Student: The target is a DUF2288 family protein from Verrucomicrobiaceae, possibly one domain of it: MSGPDDDKLRYQMLGDDGLTEEERLKKYTGPVSYDYLLGPLRNGVLVVVHEALDLAEVGMAFIRDDRKRVQAWLDEELLVKADEETFEKREGPEAYTAVVVSPFVLVR

The starting binder is a nanobody: QVQLQESGGGLVQAGGSLRLSCAASGSISSSAGMGWYRQAPGKQREFVAISFKSLTFYAGSVKGRFTISRDNAKNTVYLQMNSLEPEDTAVYYCNVWNNGAQYWGQGTQVTVSA

The predicted pose of the binder on its target:
């Protein structure tokens, strides 16, 4: 699972790899470009996470199916499903930090 | 390794209802996402709804009219479409996200007449 691109986010989650949920989340967290996000954005599975939240905490809530907590964040607009027409483009290979919880990509 | 079979499309008058079904074959993770997309003539394919565990998300244009549900014992996802409008006319595609791979069905035509 390692190589010269270890800092880049791997989009595809591995199956049963013996990792804890927290360890797996860390593995699928990292810097990404706008181009990486185009697929998730077009597929309606890109979720923007407000700066007030801990990205890892949000990722774990998705993994653990913490419906009430996720819904509360959505209601408060601390999580927002990205819209293709309004999502801000940023330049550079590390313009965003993302967590992959397939099918979703959580981004800030 | 996952095959999808949609059904339930057809012709319906405005204000009517349809229920789409999509049965998935093969091995599906308990954390698989299952959803619906649609493509109207001359437009790009757009997101409709997705079910992931107990979470559901909807496109704004269908929220309150469409309901996604799933029967995990049958590996089947449903889209109940109520209060249909001519603008809902499209080919509807089933989509499954399983173990980091995305699978698509062949699509089912929904036509809503005035």
């Amino acid at each position: 699972m390692s190589g010269p691109d270890d800092d880049k986010l791997r989009y595809q989650m591995l199956g049963d790899d013996g990792l804890t949920e927290e360890e797996r989340l860390k593995k699928y967290t990292g810097p990404v470009s706008y181009d990486y996000l185009l697929g998730p954005l077009r597929n309606g599975v890109l979720v923007v996470v407000h700066e007030a939240l801990d990205l890892a905490e949000v990722g774990m809530a998705f993994i653990r199916d913490d419906r009430k907590r996720v819904q509360a964040w959505l209601d408060e607009e601390l999580l927002v499903k990205a819209d293709e027409e309004t999502f801000e483009k940023r330049e550079g290979p590390e313009a965003y930090t993302a967590v992959v919880v397939s099918p979703f990509v959580l981004v800030r | 390794q996952v095959q999808l079979q949609e059904s339930g499309g057809g012709l319906v008058q405005a204000g009517g209802s349809l229920r789409l079904s999509c049965a998935a074959s093969g091995s599906i993770s308990s954390s698989a996402g299952m959803g619906w997309y649609r493509q109207a003539p001359g437009k790009q394919r757009e997101f409709v709804a997705i079910s992931f565990k107990s979470l559901t998300f909807y496109a704004g244009s269908v929220k309150g009219r469409f309901t996604i549900s799933r029967d995990n014992a049958k590996n089947t996802v449903y889209l109940q479409m109520n209060s249909l409008e001519p603008e809902d006319t499209a080919v509807y595609y089933c989509n499954v996200w399983n173990n980091g791979a995305q699978y698509w069905g062949q699509g089912t035509q929904v036509t809503v007449s005035a």

Where do they meet?

Tutor: The site includes the target's helical Asn43, Phe62, Arg67, Val70 and Leu74, strand residues Val47, Lys81 and Phe104, and loop residues Asp65, Ser102 and Pro103. The binder's CDR2 supplies Ile50, Phe52, Lys53, Ser54, Leu55 and Phe57, helped by framework Tyr37 and Phe47 and by Trp97 in CDR3. Numbering is sequential along each chain. All structures and binding effects here are inferred by computation, not observed.

Student: What happens with Phe57→Ile and Tyr58→Arg in the binder's CDR2?

Tutor: The pair is predicted to be severely damaging. Phe57 lies against the target's Phe62, Leu74 and Phe104, while Tyr58 only grazes its Lys81. The mutant has no reliable placement. Losing a ring from that hydrophobic patch could be responsible, but so could bringing a positive charge near Lys81.

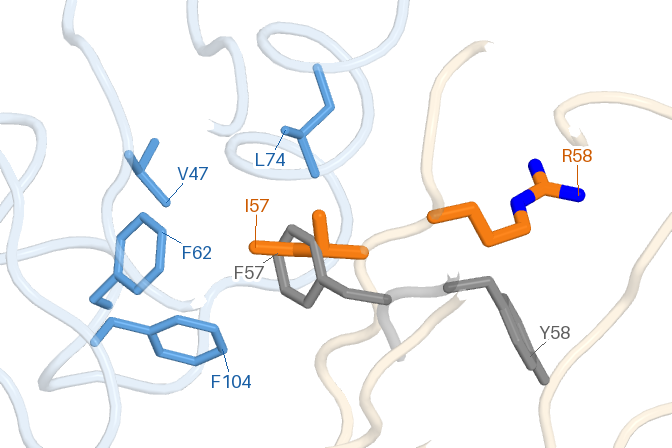
Phe57→Ile and Tyr58→Arg near target Val47, Phe62, Leu74 and Phe104, with old side chains gray, new ones orange and target residues blue. These views use one predicted model apiece and draw its polar contacts as dashes; the text counts only contacts that most of the models share.

Student: And Lys53→Val, in the same loop?

Tutor: Predicted binding is far weaker. Lys53 hydrogen-bonds to the backbone of target Ile63 and rests against Asp65; with valine, the binding mode becomes uncertain. A short, uncharged side chain presumably cannot replace a long, positive one beside that acid.

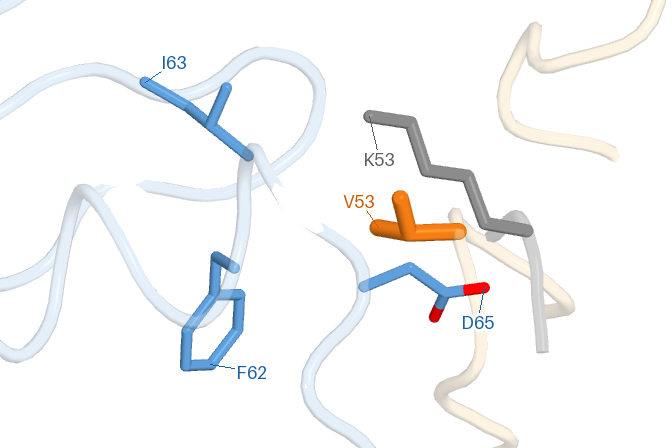
Lys53→Val, laid onto the earlier pose, with target Phe62, Ile63 and Asp65.

Student: What about Lys53→Gly with Trp97→Met in CDR3?

Tutor: This mutant underperforms badly in silico. Glycine removes the side chain that reaches target Ile63 and Asp65, and methionine replaces a broad ring touching Asn43 and Pro103. No dependable complex emerges. The valine result makes position 53 a suspect, leaving methionine's own effect unknown.

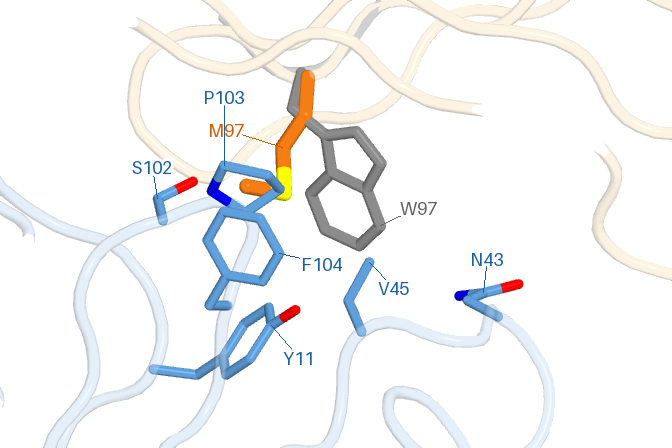
Trp97→Met, laid onto the earlier pose, with target residues including Asn43, Val45 and Pro103.

Student: How does Ser54→Trp in CDR2 fare?

Tutor: It is predicted to be advantageous, and becomes the working design. Ser54 hydrogen-bonds to target Asp65 and touches Arg67. Tryptophan gives up those bonds but covers Asp65, Arg67 and Val70. The pose shifts: binder Leu55 trades target Phe62 for Phe104, Ile50 loses Phe104, and Lys53 loses its bond to Ile63. The wider surface buried by the ring plausibly outweighs these losses.

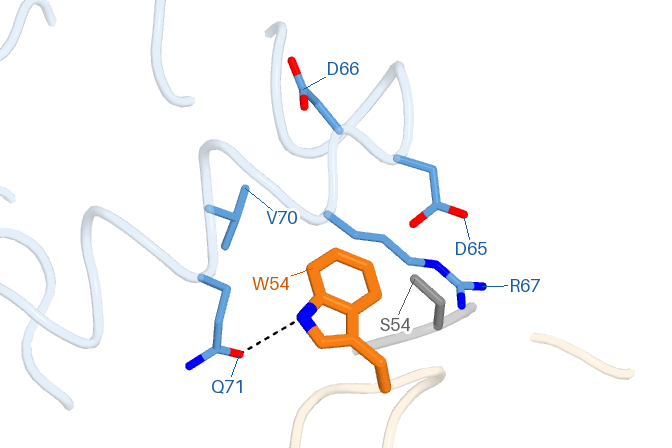
Ser54→Trp with target Asp65, Arg67, Val70 and Gln71.

Student: What does Leu55→Val do next door?

Tutor: It is predicted to be tolerated, with essentially no change. Leu55 touches target Phe104; valine keeps that contact and adds Leu74. Either aliphatic side chain seems to suit this greasy spot, and the working design keeps leucine.

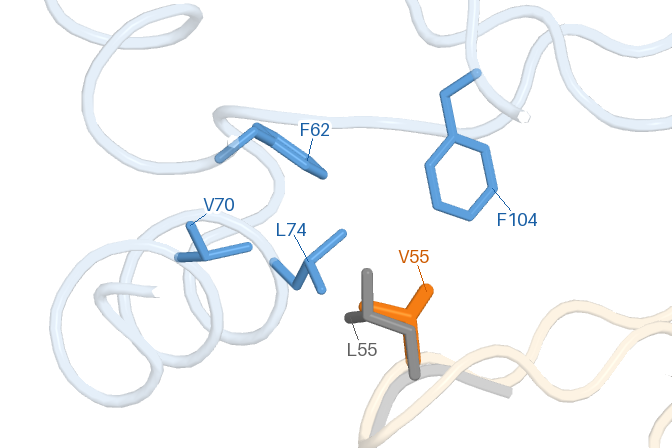
Leu55→Val with target Phe62, Val70, Leu74 and Phe104.

Student: Suppose CDR2 takes Phe52→His and Leu55→Gly.

Tutor: Together they are predicted to destabilize the complex greatly. Phe52 sits on target Pro103 and Phe104, and Leu55 also meets Phe104. The mutant cannot be placed with confidence. A more polar ring and a missing side chain could each erode the hydrophobic cover there.

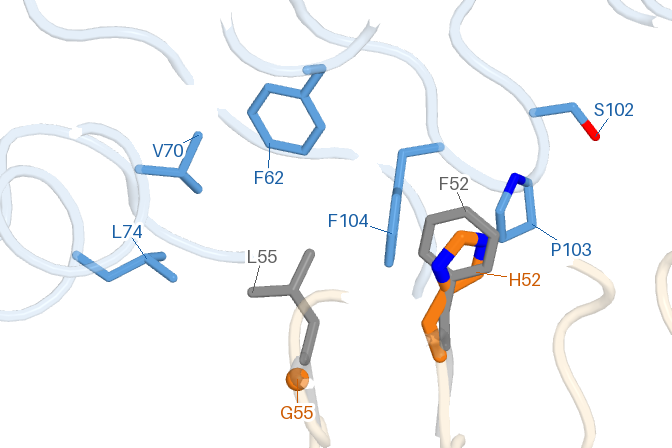
Phe52→His and Leu55→Gly, laid onto the earlier pose, with target residues including Pro103 and Phe104.

Student: And Trp54→Asn with Leu55→Phe?

Tutor: That mutant is far inferior by the score. Its position on the target is unresolved, so only the old contacts guide us. Asparagine is probably too small to span target Asp65, Arg67 and Val70 as tryptophan does, while phenylalanine may crowd Phe104. Their effects cannot be separated.

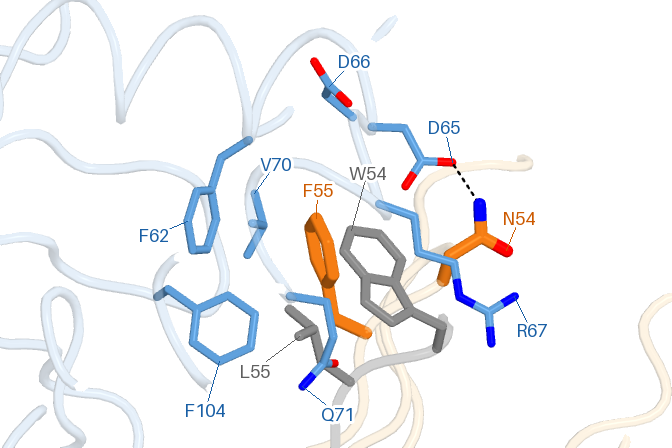
Trp54→Asn and Leu55→Phe with target residues including Asp65, Arg67, Val70 and Phe104.

Student: What comes of Phe57→Tyr plus Gly100→Ala in CDR3?

Tutor: Predicted binding is much weaker. In the working design, Phe57 contacts target Val47, Leu74, Lys81 and Phe104; tyrosine retains only Lys81 and Phe104. Binder Gly100 skims target Tyr11, whereas alanine rests on it and makes a backbone hydrogen bond to Ser102. The lost contacts suggest that the hydroxyl fits poorly among hydrophobic neighbors, although neither substitution is isolated.

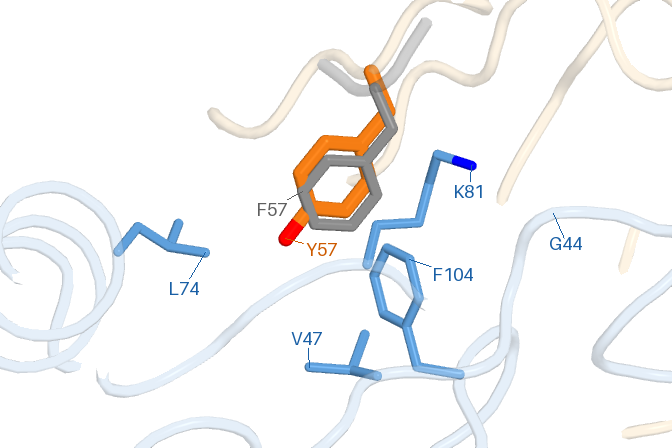
Phe57→Tyr with target Gly44, Val47, Leu74, Lys81 and Phe104.

Student: How about Trp54→Thr with Leu55→Val?

Tutor: The combination underperforms by a wide margin in silico. Threonine touches only target Arg67, giving up Asp65 and Val70, while valine still meets Phe104. Since Leu55→Val alone is about neutral, losing the large ring at 54 is the likely cause.

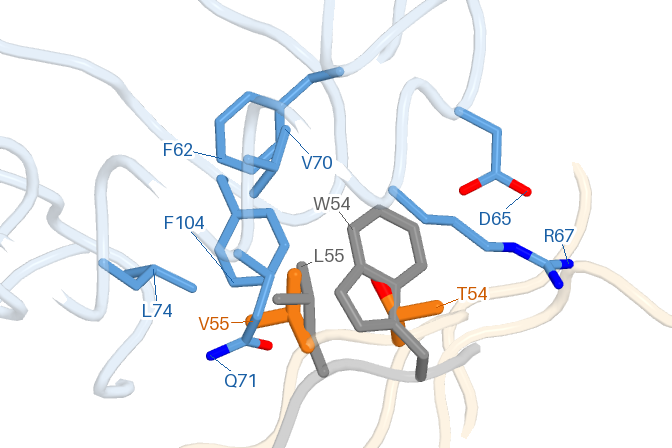
Trp54→Thr and Leu55→Val with target residues including Asp65, Arg67, Val70 and Phe104.

Student: What if Leu55→Phe accompanies Phe57→Tyr?

Tutor: They are predicted to be highly damaging, and no trustworthy arrangement is found. Both original residues lean on target Phe104, with Phe57 also reaching Val47, Leu74 and Lys81. Extra bulk and a hydroxyl may overfill that shared surface. Both substitutions appear in earlier unfavorable pairs, so neither can be singled out.

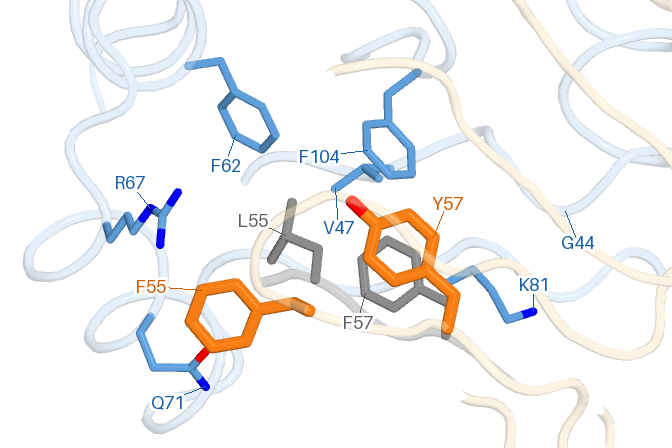
Leu55→Phe and Phe57→Tyr, laid onto the earlier pose, with target residues including Val47, Lys81 and Phe104.

Student: And Phe57→Val by itself?

Tutor: Predicted binding is drastically weaker, with no well-defined complex. Valine is hydrophobic but probably too short to bridge target Val47, Leu74, Lys81 and Phe104. This single substitution suggests that position 57 needs the ring's size and shape too.

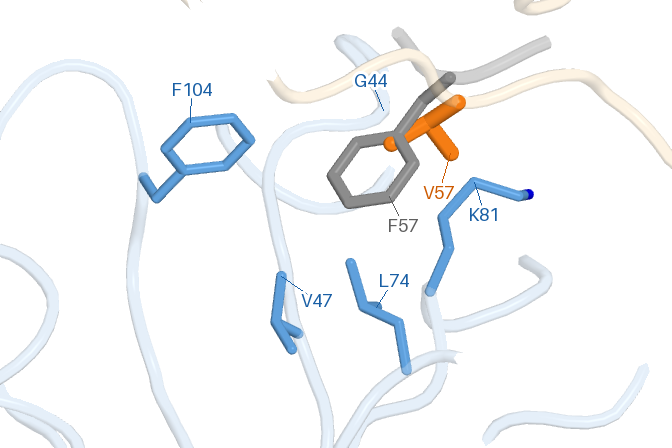
Phe57→Val with target Gly44, Val47, Leu74, Lys81 and Phe104.

Student: What about Lys53→Arg together with Gly100→Leu?

Tutor: This mutant outperforms the working design in silico and replaces it. Lys53 by now forms a salt bridge with target Asp65, which arginine preserves. Where glycine skims target Tyr11, the binder's Leu100 meets the target's Val100. The pose shifts, and binder Asn99 gains a backbone hydrogen bond to target Ser102. Better CDR3 contact is a plausible explanation, but arginine may contribute too.

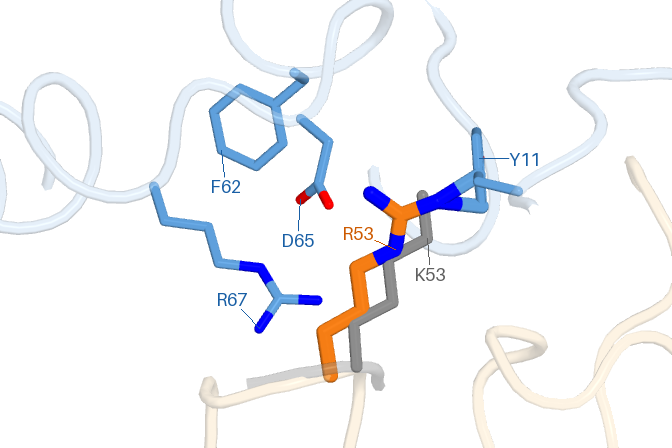
Lys53→Arg with target Tyr11, Phe62, Asp65 and Arg67.

Student: How do Gly33→Ala in CDR1 and Asn98→Val in CDR3 fare?

Tutor: They are predicted to stabilize the complex, and both enter the working design. Gly33 has no consistent target contact, whereas alanine's methyl reaches target Pro103, perhaps filling a small gap. Asn98 only brushes target Ser102, and valine makes no lasting contact. The contacts don't explain any benefit from valine, and the credit stays with the pair.

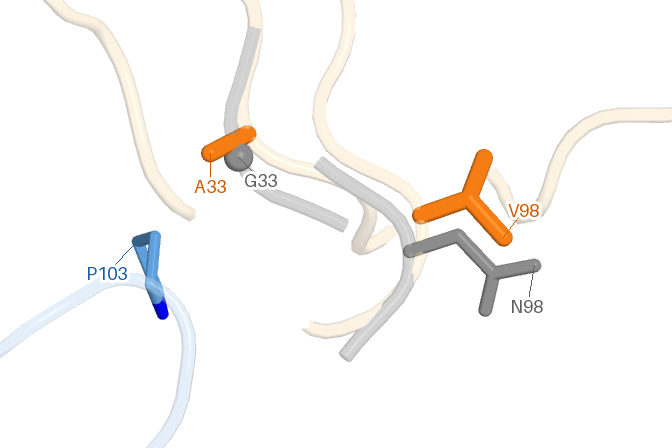
Gly33→Ala and Asn98→Val with target Pro103.

Student: And Ile50→Gly with Arg53→Asn in CDR2?

Tutor: By the score, that is greatly inferior, and the binding mode is unclear. Asparagine lacks the charge for Arg53's salt bridge to target Asp65, consistent with the other uncharged replacements there. Ile50 only lightly contacts target Gly44, Val45 and Pro103, but glycine might also loosen the binder's own structure.

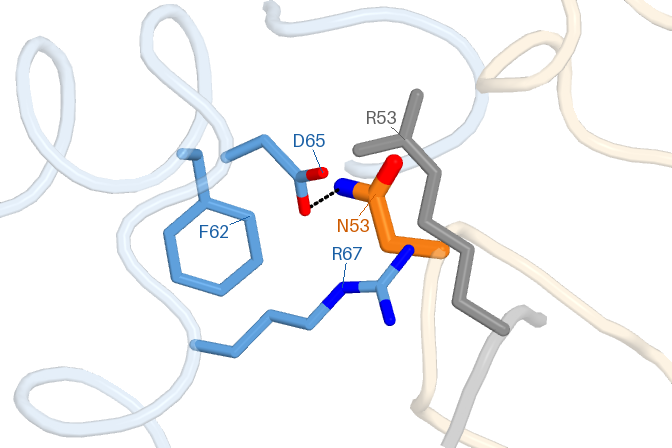
Arg53→Asn with target Phe62, Asp65 and Arg67.

Student: What happens with Phe52→Asn and Phe57→Tyr?

Tutor: The pair is predicted to be very damaging, leaving no credible placement. Asparagine removes the ring lying on target Pro103 and Phe104, while tyrosine brings a hydroxyl toward the patch around Val47 and Leu74. Either could disrupt the nonpolar packing.

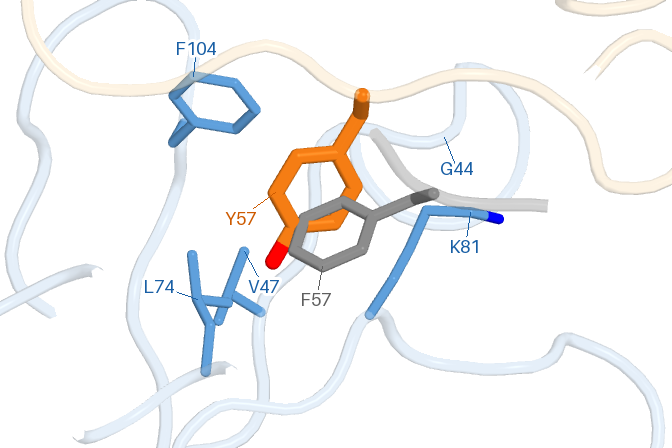
Phe57→Tyr with target Gly44, Val47, Leu74, Lys81 and Phe104.

Student: And Phe57→Trp alone?

Tutor: It underperforms in silico, clearly but not drastically. Tryptophan keeps the contacts with target Val47, Leu74, Lys81 and Phe104. Elsewhere, however, binder Trp97 loses target Asn43, and binder Arg53 comes close to the like-charged target Arg67. The larger ring may fit only by straining the rest of the interface.

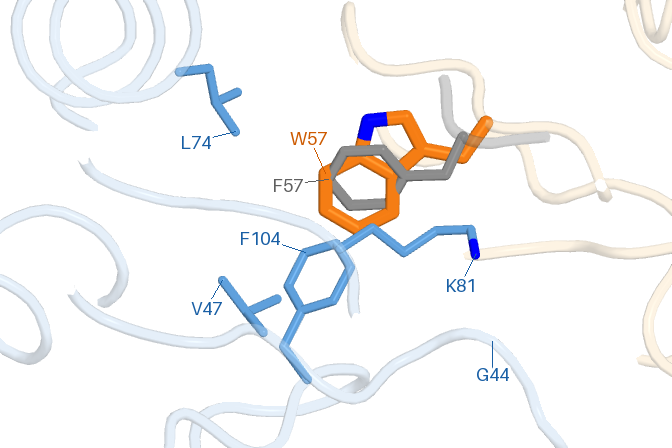
Phe57→Trp with target Gly44, Val47, Leu74, Lys81 and Phe104.

Student: What about Phe52→Asp with Phe57→Ile?

Tutor: They are predicted to destabilize the complex severely, and the mutant has no convincing pose. Aspartate would put a charge against nonpolar target Pro103 and Phe104, and isoleucine lacks the flat ring that spans Val47, Leu74, Lys81 and Phe104. Both are plausible liabilities.

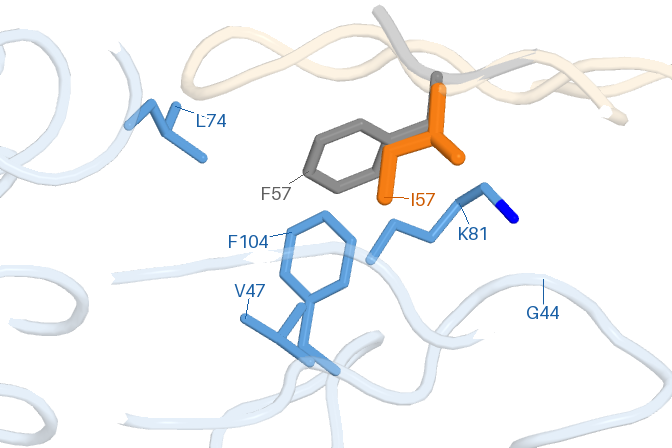
Phe57→Ile, laid onto the earlier pose, with target Gly44, Val47, Leu74, Lys81 and Phe104.

Student: Which design is best overall?

Tutor: The one carrying Gly33→Ala, Lys53→Arg, Ser54→Trp, Asn98→Val and Gly100→Leu. It is far superior to the start by the score, and its interface is modelled with confidence. Its sequence is: QVQLQESGGGLVQAGGSLRLSCAASGSISSSAAMGWYRQAPGKQREFVAISFRWLTFYAGSVKGRFTISRDNAKNTVYLQMNSLEPEDTAVYYCNVWVNLAQYWGQGTQVTVSA

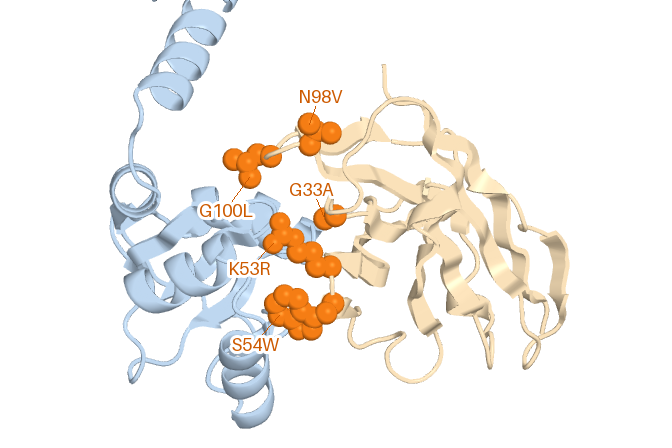
The whole final complex, with the target pale blue, the binder pale orange and side chains that differ from the start as orange spheres.

Student: So what does this target want from a binder?

Tutor: The predictions favor a hydrophobic center around the target's Pro103 and Phe104, covered by binder Phe52, Leu55 and Phe57. Position 57 prefers phenylalanine, which also reaches target Val47, Leu74 and Lys81; position 55 accepts leucine or valine. Beside that center, they favor a long, positive side chain at 53 for target Asp65, and tryptophan at 54, which in the final model lies on target Arg67 and Val70 and hydrogen-bonds to Gln71.

Binder Tyr37, Phe47 and Trp97 surround target Asn43, though none is varied alone. Ala33 on target Pro103, Asn99's backbone bond to Ser102, and Leu100 against the target's Val100 and Ser102 complete the interface, with their individual contributions unresolved.

The predictions argue against uncharged residues at 53, shrinking Trp54, and making Phe57 smaller or larger. Polar replacements at 52, glycine or phenylalanine at 55, and tyrosine at 57 also look best avoided, although that evidence comes only from paired substitutions.